# A minibinder for a Planctomycetaceae protein, mutation by mutation

Our target is a carboxypeptidase regulatory-like domain-containing protein from Planctomycetaceae.

Target sequence: MNSFIRPRLAGAVLLALFISAGCGGKSEDLPETVAVSGVVTYKGNPVPEATIMLYPVQGRKPASGRSDAEGKFTLTTFNKDDGALPGEHQVTVNAFQSTPEGVSMKSSIPTKYSNPSSSPLKVTVSETEPELKLELTD

Starting binder: SLMDEIMDTLEYVMNKDDLTPKEMKRAHRRLQRLLKKIKRIAKKTKDKELIKELKDFLKSARFLAAYGLFGGLYKYYKMLYGN

All the structures here are computed, so take every effect on binding as a prediction rather than a measurement.

## Helix 4 and its neighbors

Trial 1 makes F63K and L69Y in the starting binder, our first template, and predicted affinity falls sharply. In the template, these helix 4 residues each meet a target methionine: Phe63 lies against Met105, Leu69 against Met53. The variant cannot be placed reliably, so we can only infer that a charge, a larger ring, or both suit these greasy contacts poorly.

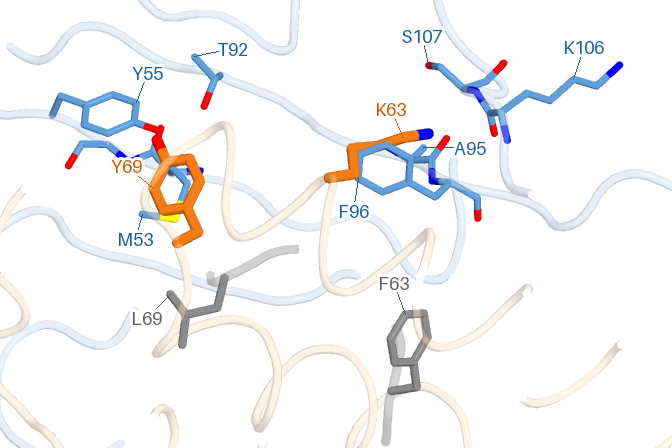
L69Y and F63K overlaid on the template's pose near target Met53, Tyr55 and Phe96, with old side chains gray, new ones orange and target residues blue. In every panel, a dashed line is a polar contact in that particular model; the text counts only contacts that most of the models share.

With G68S and M79Q, trial 2 is predicted to bind worse. Binder Gly68 grazes target Thr51 and Asn94, while Met79 rests on target Pro116. The new pose is uncertain, but serine may crowd a close approach, and polar glutamine may cover proline less well.

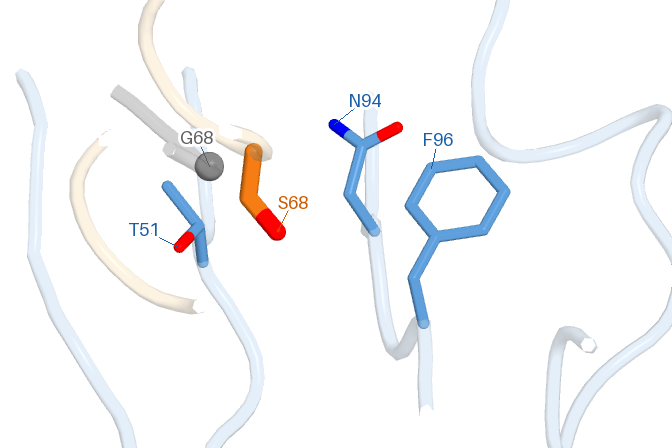
G68S beside target Thr51, Asn94 and Phe96.

Trial 3 combines Y67F, G72A and K75I, and it underperforms in silico. The template's Tyr67 touches target Phe96 and Met105, its Gly72 backbone hydrogen-bonds to target Tyr55, and its Lys75 bonds to the target's Ser114 backbone. Isoleucine's side chain cannot make that last bond, though without a dependable pose we cannot divide the blame.

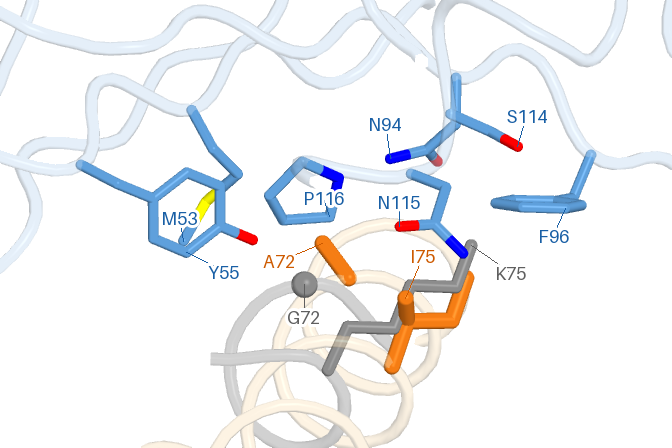
K75I and G72A near target Tyr55, Ser114 and Pro116.

In trial 4, A42L and L64Y are predicted to destabilize the complex severely. Ala42, on helix 2, sits against target Val103, and Leu64 against target Phe96. Both side chains grow, so crowding is plausible, but no trustworthy pose emerges to show it.

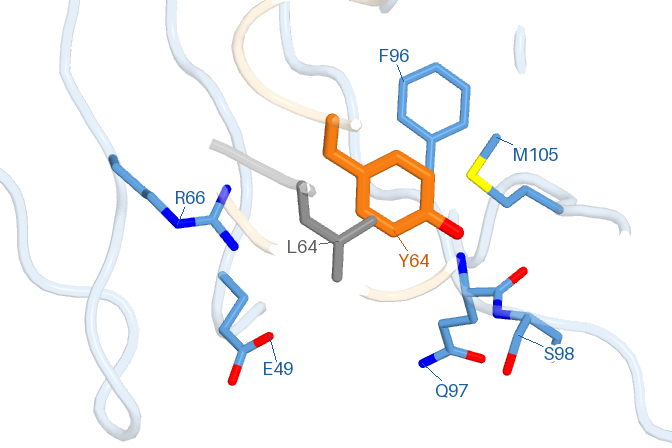
L64Y overlaid on the template's pose, near target Phe96, Ser98 and Met105.

Trial 5 brings K59Y and G72I, and predicted affinity decreases steeply. Lys59, on helix 3, normally contacts target Ser98. The variant's placement is unresolved, but remember that the Gly72 backbone comes within bonding distance of target Tyr55. A branched side chain could prevent so close an approach.

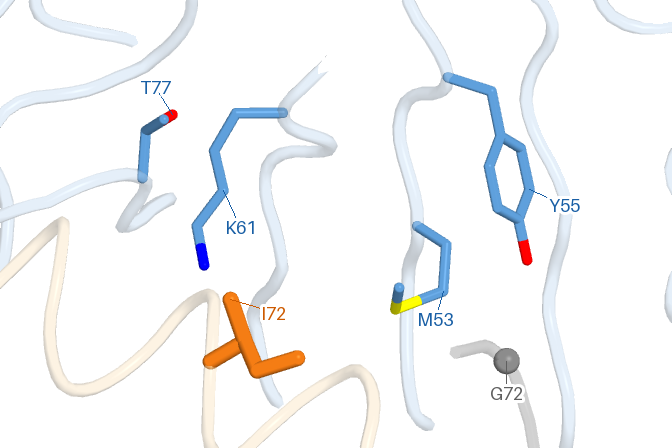
G72I overlaid on the template's pose, beside target Met53 and Tyr55.

Trial 6 introduces A61K and K75N, and predicted affinity rises greatly. Ala61 only brushed target Arg66; Lys61 reaches target Glu49, whose charge complements its own. Asn75 keeps the bond to the target's Ser114 backbone and the contact with Pro116, using a shorter, neutral side chain. Elsewhere, the Gly68 backbone gains a hydrogen bond to target Asn94 and Met79 meets target Tyr55, while Ile38 leaves target Val103. Either mutation could drive the gain, and both enter the template.

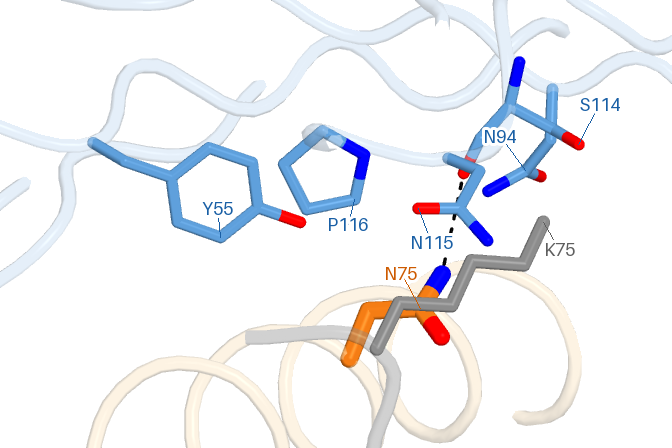
K75N with target Ser114, Asn115 and Pro116.

## Helix 3 and the target's loops

Trial 7, with M14V and L58Y, is predicted to bind better. Leu58 touched only target Val103, whereas Tyr58 spreads across the target's Val103, Ser104 and Met105, although binder Lys55 loses contact with Val103. Position 14, on helix 1, has no lasting contact before or after. The broad aromatic ring is therefore the likelier explanation, but it is not tested alone. We carry both mutations forward.

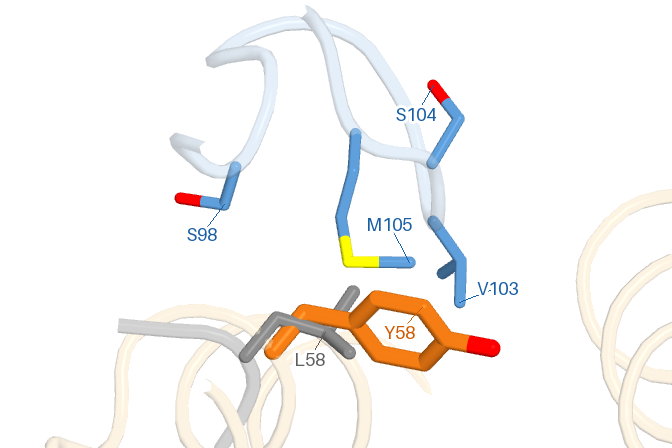
L58Y alongside target Val103, Ser104 and Met105.

With K59Y and Y76D in trial 8, predicted affinity falls a long way. Lys59 now scarcely reaches target Ser98, but Tyr76 lies against target Tyr55 and Pro62 and hydrogen-bonds to the target's Arg60 backbone. A short, charged aspartate probably cannot replace that ring, though we have no reliable pose to inspect.

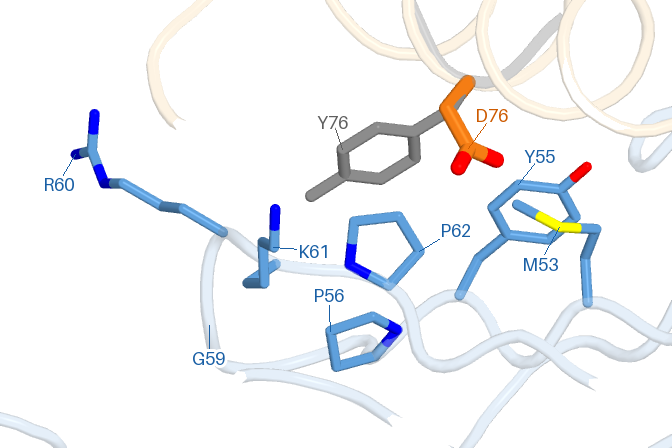
Y76D overlaid on the template's pose, near target Tyr55, Arg60 and Pro62.

Trial 9 makes L54E, Y58M and F63I, and it underperforms badly in silico. Leu54 rested on target Val103, but Glu54 merely skims target Gly102. Met58 trades the tyrosine's packing for a backbone hydrogen bond to target Ser98, and Ile63 loses target Met105. The binder's Ala42 contact and Gly68 bond disappear too. Lys61 gains a salt bridge to target Glu49 and Leu64 reaches target Met105, but apparently these cannot repay the losses.

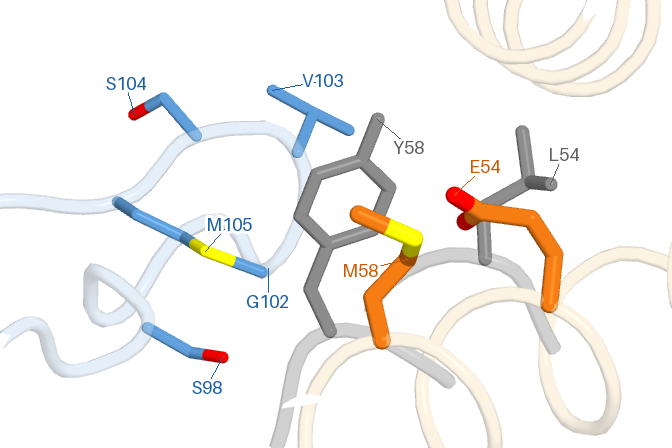
Y58M and L54E near target Ser98, Gly102, Val103 and Met105.

## Across the target's strands

Now take trial 10, D17R with F63M and G71I: predicted affinity increases. In a binder loop, Asp17 hardly touched target Lys61, while Arg17 hydrogen-bonds to target Ser64. Met63 preserves the contact with target Met105, which binder Leu64 now joins. Ile71 reaches target Phe96, where glycine had no steady partner. The added bond and the hydrophobic cover may both help, and all three mutations join the template.

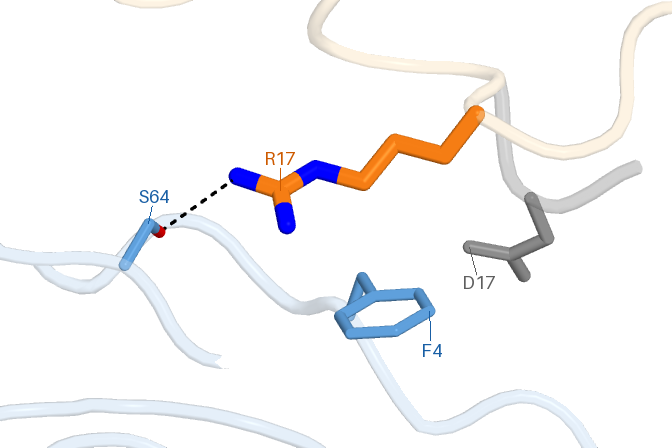
D17R near target Ser64, with the previous binder overlaid on the new pose.

Trial 11 combines K61R, M63Q and L73E and is predicted to bind far worse. Arg61 still touches target Glu49 but lacks the salt bridge that Lys61 makes in this template. Gln63 lets go of target Met105, and Glu73 only grazes target Met53, where leucine packed. Binder Ala42 and Ile71 also lose their contacts, although Lys55 regains target Val103. Putting polar groups opposite the methionines is a likely cost.

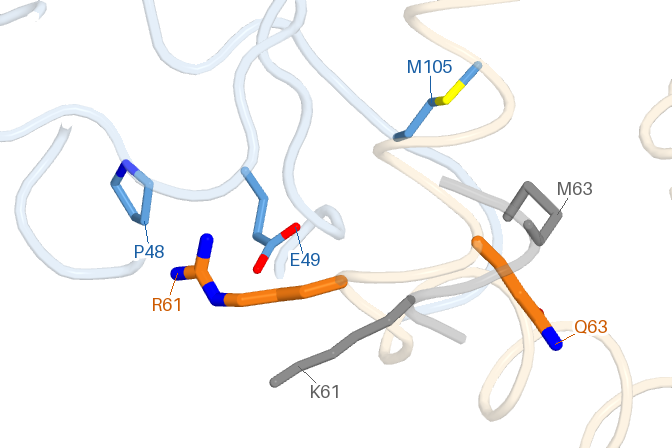
K61R and M63Q with target Glu49 and Met105.

For trial 12, R17L and G72E, predicted affinity decreases. Leu17 cannot keep the hydrogen bond to target Ser64. Glu72 replaces the backbone bond to target Tyr55 with bonds to the target's Thr92, Asn94 and Ser114, and it touches Met53. But notice that the binder shifts, taking Asn75 off target Pro116 and Tyr76 off target Pro62. New bonds may not be worth a displaced helix.

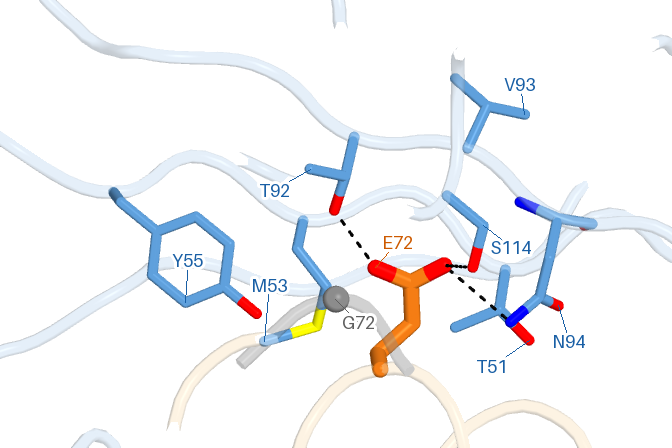
G72E among target Met53, Tyr55, Thr92, Asn94 and Ser114.

Y67Q and K78G, in trial 13, are predicted to destabilize the complex greatly. Gln67 retains target Met105 but loses Phe96, suggesting that the aromatic ring matters. Position 78 has no steady contact either way, yet glycine could loosen helix 4, so both mutations remain suspects.

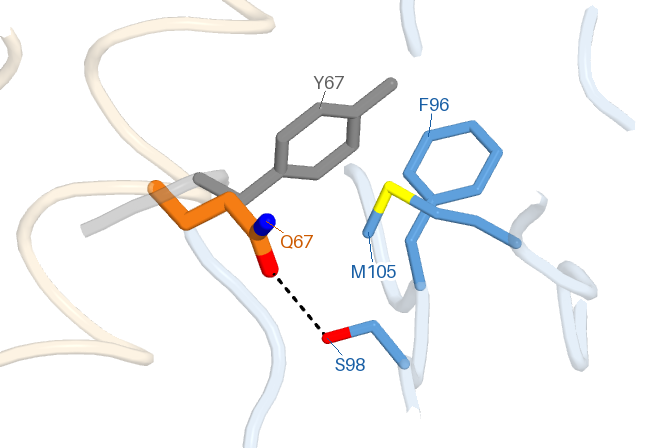
Y67Q beside target Phe96, Ser98 and Met105.

Trial 14 pairs K61R with A65S, and predicted affinity falls steeply. The pose moves, and Arg61 abandons target Glu49 to lie against target Arg66, exchanging a salt bridge for neighboring positive charges. Ser65 touches that same arginine, as alanine did. Repulsion plausibly contributes, but we cannot tell which mutation causes the move.

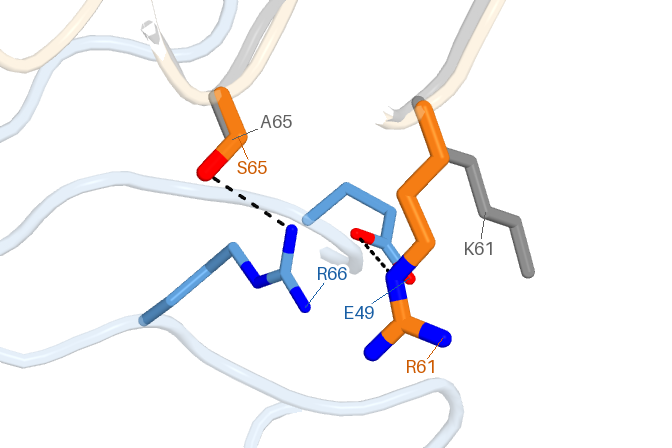
K61R and A65S near target Glu49 and Arg66, with the template overlaid on the new pose.

Trial 15, G68M with K78T, underperforms in silico by a wide margin. Met68 contacts target Thr51, Asn94, Ala95 and Phe96, but the backbone bond to Asn94 is gone. Binder Ile71 loses target Phe96, while Met79 gains target Tyr55, and position 78 still has no steady partner. As at position 72, a side chain seems to spoil the close fit that glycine permits.

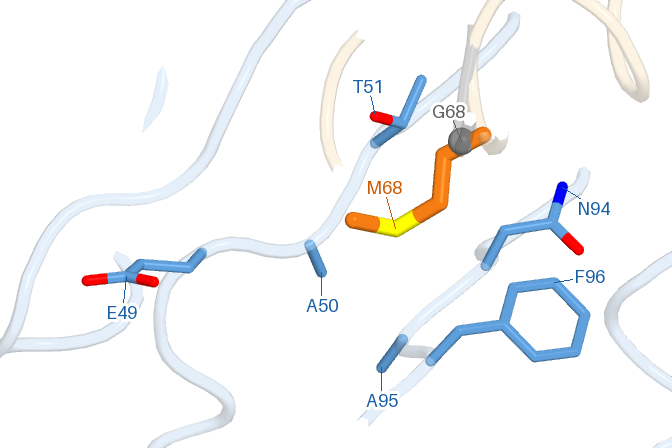
G68M against target Thr51, Asn94, Ala95 and Phe96.

In trial 16, K61R and L64F leave predicted affinity about the same. Here Arg61 keeps the salt bridge to target Glu49, so arginine can be tolerated. Phe64 extends leucine's contact with target Met105 to Phe96, Gln97 and Ser98. The contacts do not explain why this brings no gain, and the template stays as it is.

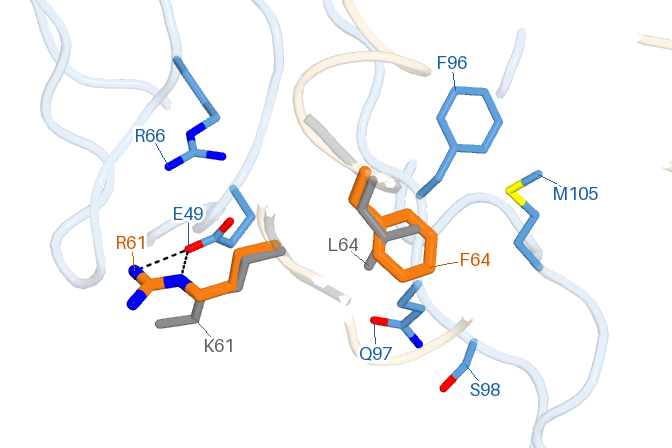
L64F and K61R with target Glu49, Phe96, Gln97, Ser98 and Met105.

Trial 17 makes A65S, G68E and Y76W, and the variant is predicted to bind much worse. In the template, Ala65 meets target Arg66, Gly68 bonds to target Asn94, and Tyr76 rests on target Tyr55 and Pro62. All three grow, and no convincing pose results. Crowding at position 68 would fit the earlier trials, though the other mutations may contribute.

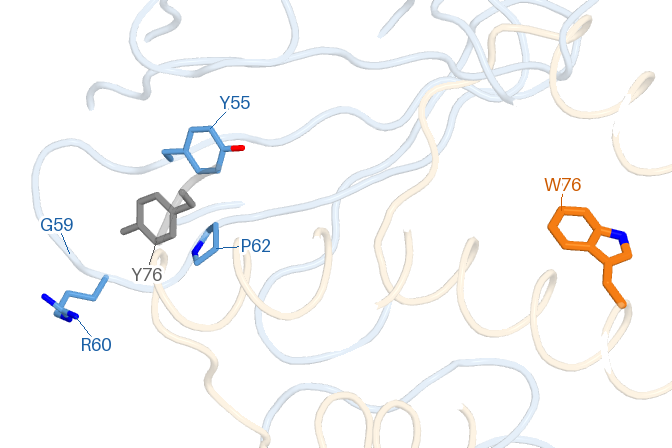
Y76W overlaid on the template's pose, near target Tyr55, Arg60 and Pro62.

## The whole interface

The best design overall comes from trial 10. It carries M14V, D17R, L58Y, A61K, F63M, G71I and K75N, has a confidently modeled interface, and is predicted to bind far better than the start.

Final binder: SLMDEIMDTLEYVVNKRDLTPKEMKRAHRRLQRLLKKIKRIAKKTKDKELIKELKDFYKSKRMLAAYGLFIGLYNYYKMLYGN

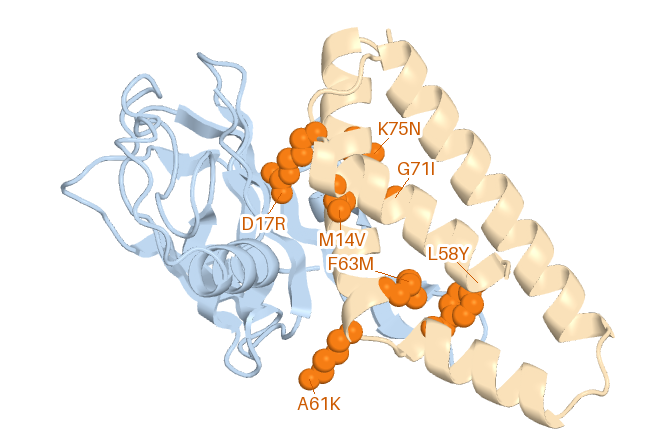
The final complex, with the target pale blue, the binder pale orange and side chains that differ from the start as orange spheres.

So what does this target want? Because the mutations come in groups, each preference is an inference. The predictions favor a helix lying close to the target's strands, with glycines at binder positions 68 and 72 making backbone bonds to target Asn94 and Tyr55. Around them, they favor hydrophobic cover: Met63 or Phe63, Leu64 or Phe64, Tyr67 and Ile71 over the target's Phe96 and Met105 patch, and Leu69 and Leu73 over target Met53.

At the target's loops, they favor aromatic rings, with Tyr58 along target Val103 to Met105 and Tyr76 against target Pro62 and nearby Tyr55. Binder Ala42 and Leu54 help cover Val103, and Met79 covers target Pro116. The favored polar links join Lys61 to target Glu49, Asn75 to the target's Ser114 backbone, and Arg17 to target Ser64.

The predictions disfavor replacing either glycine, putting polar side chains in place of the hydrophobic contacts, and letting a positive charge drift toward target Arg66. Above all, they favor added contacts that leave the close fit of helix 4 intact.